The target is threonylcarbamoyl-AMP synthase from Neisseria meningitidis serogroup C, an enzyme of tRNA modification. Its site is a surface of helices and loops, rich in glutamine, and the binder is a 115-residue nanobody. All structures and changes in binding are computed, not measured.

Target sequence: MLFPRIIAASAQRKLSVYLKKGGLVAYPTESCYGLGCLPTLAKALGKLAHLKKRPQHKGMIVIGNQFEQLQPLLQMPSENLQDMLRKEWPAPKTFLLSAKSCVLPELRGKQRSKLAVRVPAHVGARRLCQALQTPLVSTSCNRAGKRACRTEREVRRQFGRDVWIVGGRIGRQKSPSQIIDGETGKRLR

Starting nanobody: QLQLVESGGGLVQAGGSMRLSCAASRNILGYTMGWHRQAPGKQRELVAKISRFDTDYADSVKGRFTISRDNTKNTVYLQMNSLKVEDTAVYYCAAEDFLGLPVYWGQGTQVTVSS

Co-folded model of the target and the binder:
């Protein structure tokens, strides 16, 4: 599995500033390029939701380098659930877990109490979150009605200068991650 | 969880130097790491912190203390020069979450500066 090109520290600093201003970033994931932003910025979340025509009742997935990076967004899971998550992750598995009240409705979904989170199997996606010292929103990298991008060239063609592109190869997964309710164990996708 | 263990404290004369170390049980690249101190009868205060891109210091220690990190050893250092009696405190290592809240703490190491 190839890593995204995480360029020099000065460029990583510029990306961090760009994201803090509400910018969108495209980066490789398990099955396609992901499109994301900082999970705490309502402006960025609104831009992403508009671009994807995402209904307000649907939440967005947040990825992180490890469980501990995601935990500040979550009510503390039981020790048994934490143990299960650490055994399951990294993996192309997304869990719905109880969110803290400070988590924006734009992120978790209107009238929802859980947040979709993943420590992705893709090494480069994890390293990006680690280098930026923050989890990232993760959606498929496409405008509404378009096919998800699988290459840097496709991202550039579809988005031009509207997103920051972190290049690299996607993983070999053929389908989106599983979604599992962390409390019930029920597979939702 | 991330465990933090401080070392390097002790007794030093005013004007002297001392280096504190904080060993982490796991990779610290993803964390903003910091040193805090608590003097007798006072509240714990931030001394210095180091993120991926920046360092920051309390005004009382600027120019005298230097925070650094060695990510290959998962270790954070505090170099303390020109020590003053007022620097006497228990020094704690901490790791911040991405929201800037210190969530992992060491047990502390005593630094005593004598005149």
């Amino acid at each position: 599995m190839l890593f995204p090109r995480i360029i020099a520290a000065s460029a990583q600093r510029k990306l961090s500033v760009y994201l803090k201003k509400g910018g969108l970033v495209a980066y490789p994931t398990e099955s396609c390029y992901g499109l994301g932003c900082l999970p705490t910025l309502a402006k960025a979340l609104g831009k992403l939701a508009h671009l994807k025509k995402r209904p307000q009742h649907k939440g967005m997935i947040v990825i992180g380098n490890q469980f501990e990076q995601l935990q500040p967004l979550l009510q503390m899971p039981s020790e048994n659930l934490q143990d299960m998550l650490r055994k399951e992750w990294p993996a192309p598995k997304t869990f719905l877990l109880s969110a803290k009240s400070c988590v924006l409705p734009e992120l978790r979904g209107k009238q929802r109490s859980k947040l979709a989170v993943r420590v992705p199997a893709h090494v480069g996606a994890r390293r990006l979150c680690q280098a930026l010292q923050t989890p990232l929103v993760s959606t498929s990298c496409n405008r509404a009605g378009k096919r998800a991008c699988r290459t840097e060239r496709e991202v550039r063609r579809q988005f031009g200068r509207d997103v920051w592109i972190v290049g690299g190869r996607i993983g070999r997964q053929k389908s989106p991650s599983q979604i599992i309710d962390g409390e019930t164990g029920k597979r939702l996708r | 969880q991330l465990q933090l263990v401080e070392s390097g404290g002790g007794l030093v004369q005013a004007g002297g130097s001392m280096r504190l170390s904080c060993a982490a049980s796991r990779n610290i690249l993803g964390y903003t790491m910091g040193w805090h101190r608590q003097a007798p009868g006072k509240q714990r205060e931030l001394v210095a912190k180091i993120s991926r891109f920046d360092t920051d210091y309390a005004d009382s220690v600027k120019g005298r203390f230097t925070i650094s990190r060695d990510n290959t050893k998962n270790t954070v250092y505090l170099q303390m020069n020109s020590l003053k009696v007022e620097d006497t405190a228990v020094y704690y290592c901490a790791a911040e979450d991405f929201l800037g809240l210190p969530v992992y703490w060491g047990q502390g190491t005593q630094v005593t500066v004598s005149s």

Numbering is sequential along each chain and follows no antibody scheme. In the starting design, CDR1 lies by target E68, Q130 and Q133, and CDR2 meets target Q12, R13 and Q133. CDR3 covers a largely nonpolar patch around target P72.

## Mutant 1: F98Y

Consider F98Y, in CDR3. Relative to the starting design, predicted affinity is greatly lowered. Binder F98 rests against target P39, T40, P72, L73, T134 and P135, whereas the mutant cannot be placed reliably. The added hydroxyl probably lacks room or a hydrogen-bond partner in this patch.

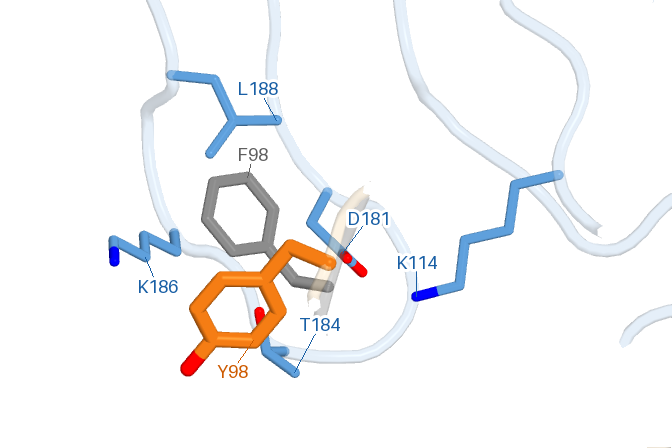
F98Y with the old binder laid onto the new pose, showing the old side chain in gray, the new in orange, and target K114, D181, T184, K186 and L188 in blue. The close-ups each come from a single predicted structure, whose polar contacts are dashed; the description keeps to bonds found in a majority of the models.

## Mutant 2: S51N

Following S51N, in CDR2, the target is expected to be bound far worse than by the starting design. Binder S51 only grazes target Q133, yet with asparagine no dependable binding mode emerges. So slight a contact does not explain the loss.

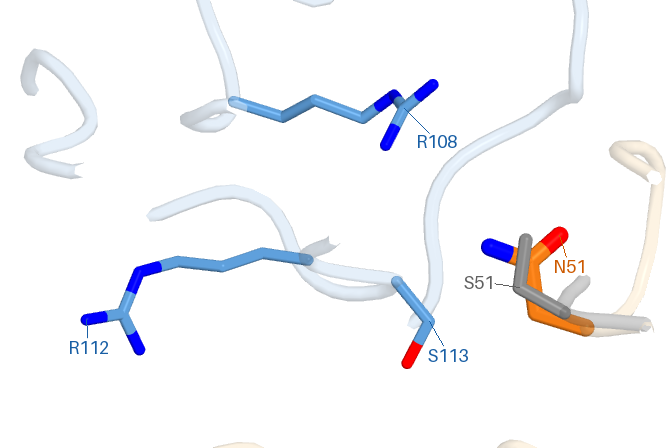
S51N with the old binder laid onto the new pose, beside target R108, R112 and S113.

## Mutant 3: L29I/G30S/D97T

For predicted binding, L29I/G30S/D97T is slightly beneficial. In CDR1, I29 keeps leucine's packing against target Q130 and its backbone hydrogen bond to Q133, while S30 is as marginal as the glycine was. In CDR3, T97 takes over the contact with target P72. The contacts single out no cause, and all three substitutions are carried forward.

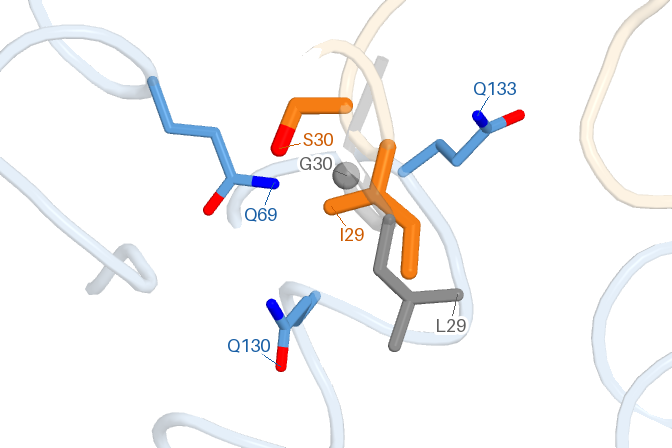
L29I and G30S with target Q69, Q130 and Q133.

## Mutant 4: S30T/R52T/F53Q

Relative to the best design so far, S30T/R52T/F53Q makes the modelled interaction much weaker. Binder S30 contributes little contact, but R52 hydrogen-bonds to target Q12 and the A131 backbone, and F53 lies along target Q12, R13 and S16. The mutant has no trustworthy placement. Losing two large CDR2 side chains is a plausible cause, although no substitution is isolated.

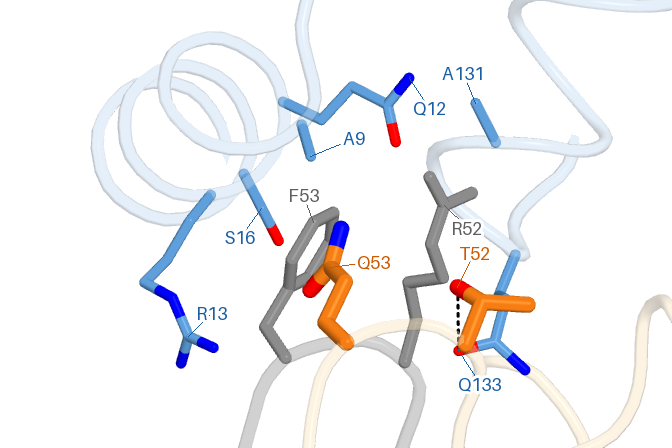
F53Q and R52T with target A9, Q12, R13, S16, A131 and Q133.

## Mutant 5: R26Y/Y31S/T97V

R26Y/Y31S/T97V seems to hurt predicted binding severely. Beforehand, binder R26 brushes target E68, the Y31 backbone bonds to target Q133, and T97 leans on target P72. Afterwards the arrangement of the complex is uncertain, and the loss cannot be assigned to one position.

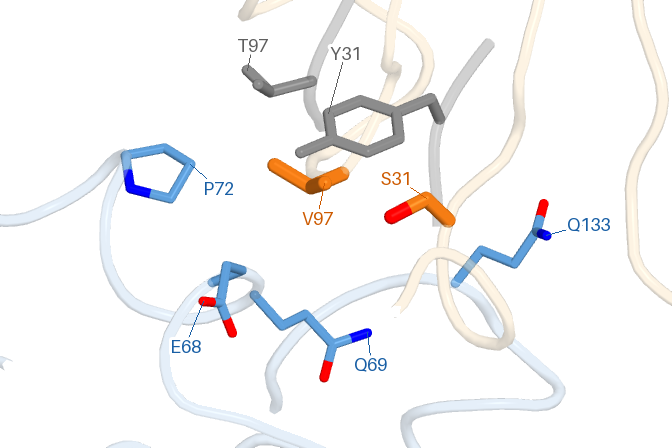
T97V and Y31S with target E68, Q69, P72 and Q133.

## Mutant 6: S30L

Consider S30L, in CDR1. Predicted affinity is raised over that of the best design so far. Serine scarcely reaches target Q69 and Q133, whereas leucine packs against N65, Q66, Q69 and Q130. These residues are polar, but their methylene groups and flat amide faces can support a nonpolar side chain, which probably explains the gain. L30 is kept.

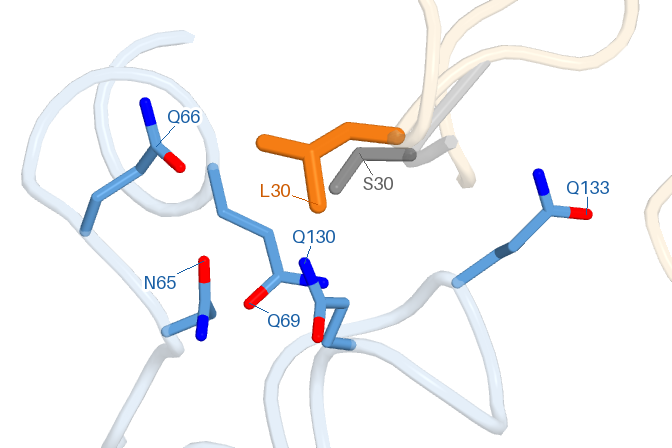
S30L with target N65, Q66, Q69, Q130 and Q133.

## Mutant 7: I29L

Following I29L, the target is predicted to be bound far worse than by the best design so far. Binder I29 touches target Q130 and bonds through its backbone to Q133, but the mutant finds no convincing position. Leucine makes those same contacts in the starting design, so its effect apparently depends on the other substitutions, perhaps the adjacent L30.

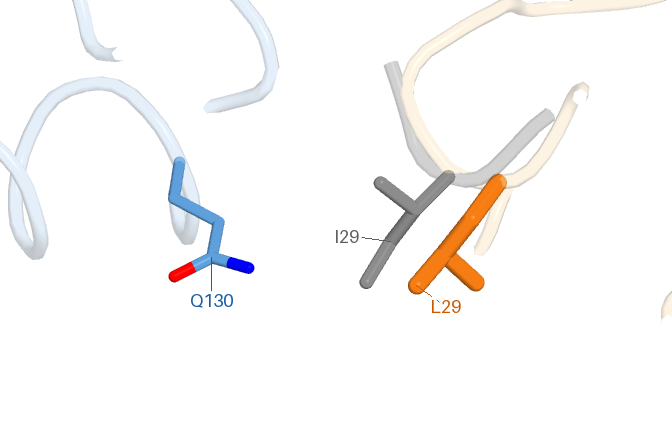
I29L with target Q130.

## Mutant 8: Y31H

For computed binding, Y31H is strongly detrimental. Binder Y31 bonds to target Q133 through its backbone, and with histidine the complex is poorly defined. Histidine offers the same backbone groups, so that contact does not explain the loss in this sequence context.

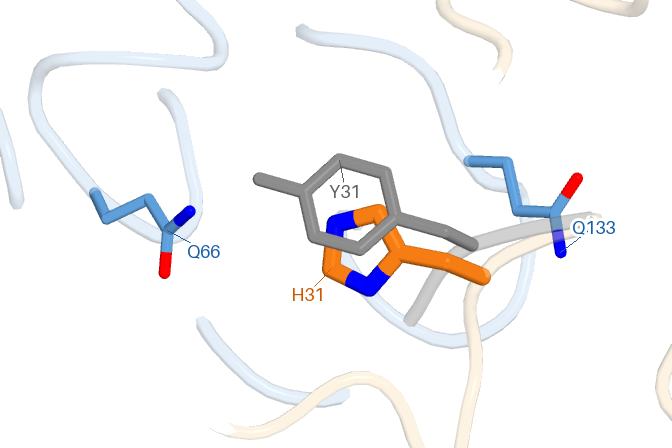
Y31H with the old binder laid onto the new pose, beside target Q66 and Q133.

## Mutant 9: I29S/L30S/D56N

Relative to the best design so far, I29S/L30S/D56N makes the predicted interaction weaker. Binder S29 keeps the backbone bond to target Q133, but the two serines give up the packing against N65, Q66, Q69 and Q130. Binder position 56 has no lasting contact either way.

Elsewhere, Y31 loses its bond to target Q133, R52 its packing against target A131, and D54 its salt bridge to target R13. The whole interface appears to loosen.

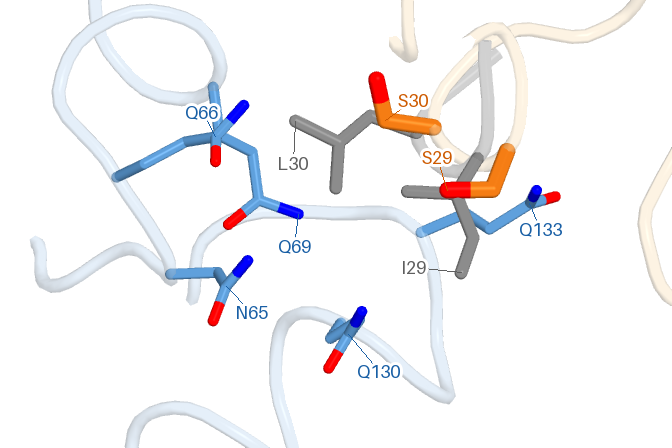
L30S and I29S with target N65, Q66, Q69, Q130 and Q133.

## Mutant 10: R26L/T32L/R52K

R26L/T32L/R52K seems to hurt predicted binding, though with some doubt. In the best design so far, R26 forms a salt bridge with target E68 while lying near the like charge of target R86, and T32 skims target Q133. Neither leucine makes a steady contact. Binder K52 retains arginine's contacts except the hydrogen bond to the target A131 backbone, and L30 trades target Q130 for E68. The lost polar bonds may be responsible.

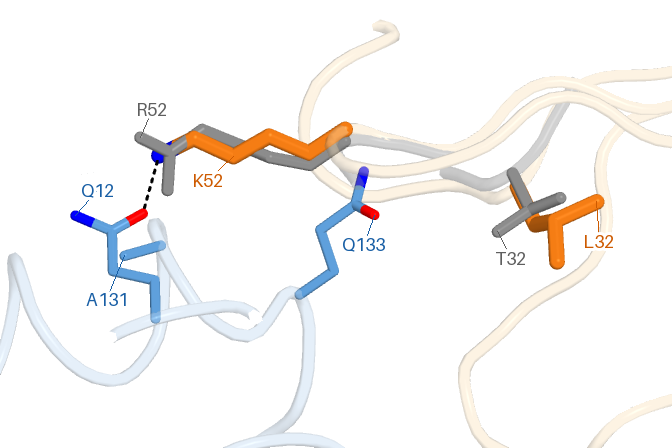
R52K and T32L with target Q12, A131 and Q133.

## Mutant 11: R26K

Consider R26K. Predicted affinity is neither appreciably raised nor lowered, and arginine stays. Lysine gives up the salt bridge to target E68, and binder I29 no longer packs against target Q130. The bridge may be worth little because it is offset by repulsion from target R86.

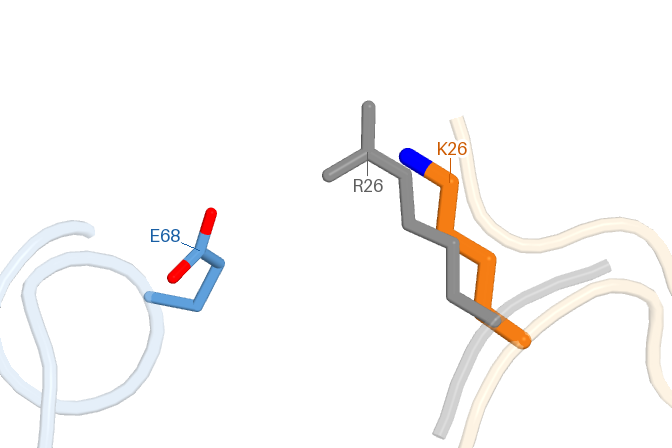
R26K with target E68.

## Mutant 12: L30S/R52N/D56N

Following L30S/R52N/D56N, the target is expected to be bound about as well as by the best design so far. Binder S30 only skirts the surface that leucine covers, and N56 makes no steady contact. Binder N52 loses the bond to target Q12 but hydrogen-bonds to the backbone of Q130 as well as A131. Binder Q1 and R26 gain packing against target M76 and E68, respectively, and binder Y104 bonds to target Q71. Gains and losses may cancel, and the mutant is not carried forward.

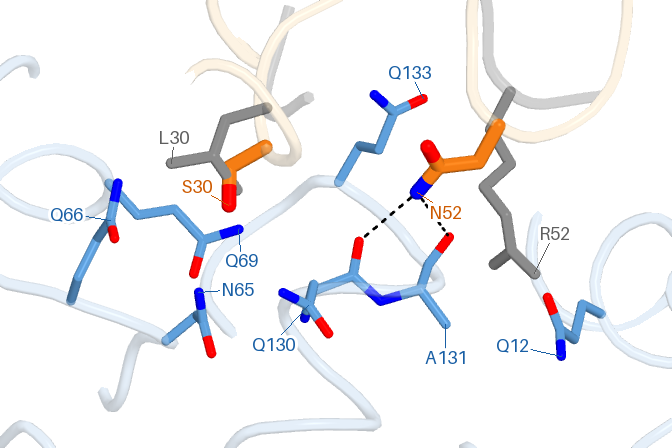
R52N and L30S with target Q12, N65, Q66, Q69, Q130, A131 and Q133.

## Mutant 13: F53V

For predicted binding, F53V in CDR2 is highly detrimental. The phenyl ring spreads across target Q12, R13, S16 and L132, while the valine mutant has no reliable docking geometry. A short, branched side chain presumably cannot span this surface, even though it is hydrophobic.

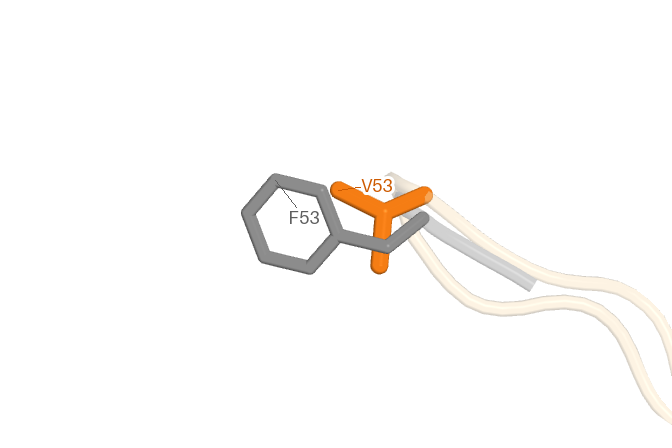
F53V with the old binder laid onto the new pose and no target residue near enough to draw.

## Mutant 14: L30A/F53K/F98Y

Relative to the best design so far, L30A/F53K/F98Y makes the computed interaction far weaker. It alters a packing residue in each binder loop: L30 by target Q69, F53 by target R13, and F98 by target P72. No credible complex results. F98Y alone damages the starting design and may suffice here, though the other substitutions could contribute.

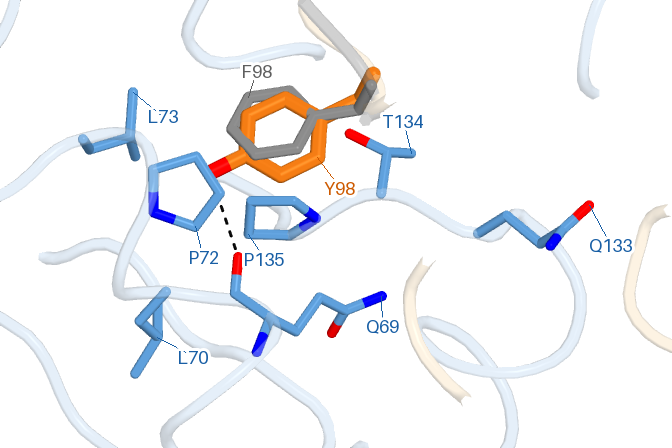
F98Y with target Q69, L70, P72, L73, Q133, T134 and P135.

## Mutant 15: I29S/Y31H/R52N

I29S/Y31H/R52N seems to help predicted binding greatly. Binder S29 keeps isoleucine's contacts and adds a hydrogen bond to target Q130. Binder H31 keeps the backbone bond to target Q133 and gains a hydrogen bond to E68. Binder N52 gives up the bond to target Q12 and the packing against A131, but adds hydrogen bonds to the Q130 backbone and to Q133. Binder F98 loses its contact with target T40.

Each substitution appears earlier without a net gain, and Y31H alone is very harmful. The smaller polar side chains may therefore work together, letting CDR1 and CDR2 settle into a shared hydrogen-bond network. All three are kept.

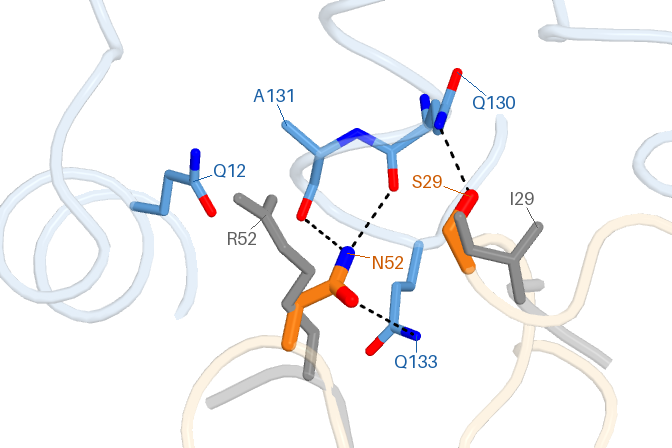
R52N and I29S with target Q12, Q130, A131 and Q133.

## What the target favors

Mutant 15 is the best design overall and differs from the start by L29S/G30L/Y31H/R52N/D97T. It is predicted to bind far better than the starting nanobody, with moderate confidence in the modelled interface.

Final nanobody: QLQLVESGGGLVQAGGSMRLSCAASRNISLHTMGWHRQAPGKQRELVAKISNFDTDYADSVKGRFTISRDNTKNTVYLQMNSLKVEDTAVYYCAAETFLGLPVYWGQGTQVTVSS

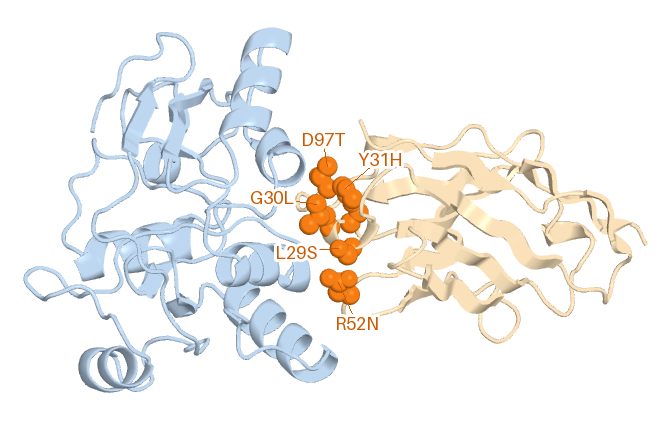
The whole final complex, with the target pale blue, the binder pale orange, and the side chains that differ from the start as orange spheres.

The predictions favor a nonpolar anchor in each binder loop: L30 against target N65, Q66, Q69 and Q130, F53 across target Q12, R13, S16 and L132, and F98 on target P72, L73, T134 and P135. Between these anchors they favor binder S29, H31 and N52 as a set, hydrogen-bonding to target E68, Q130, A131 and Q133. Binder D54 pairs with target R13, while T97 and L99 rest on target P72. A salt bridge from binder position 26 appears dispensable.

The predictions disfavor tyrosine at binder position 98, valine at 53 and asparagine at 51, as well as leucine at 29 beside L30. Binder positions 29 and 31 depend strongly on context and are best chosen together with 52.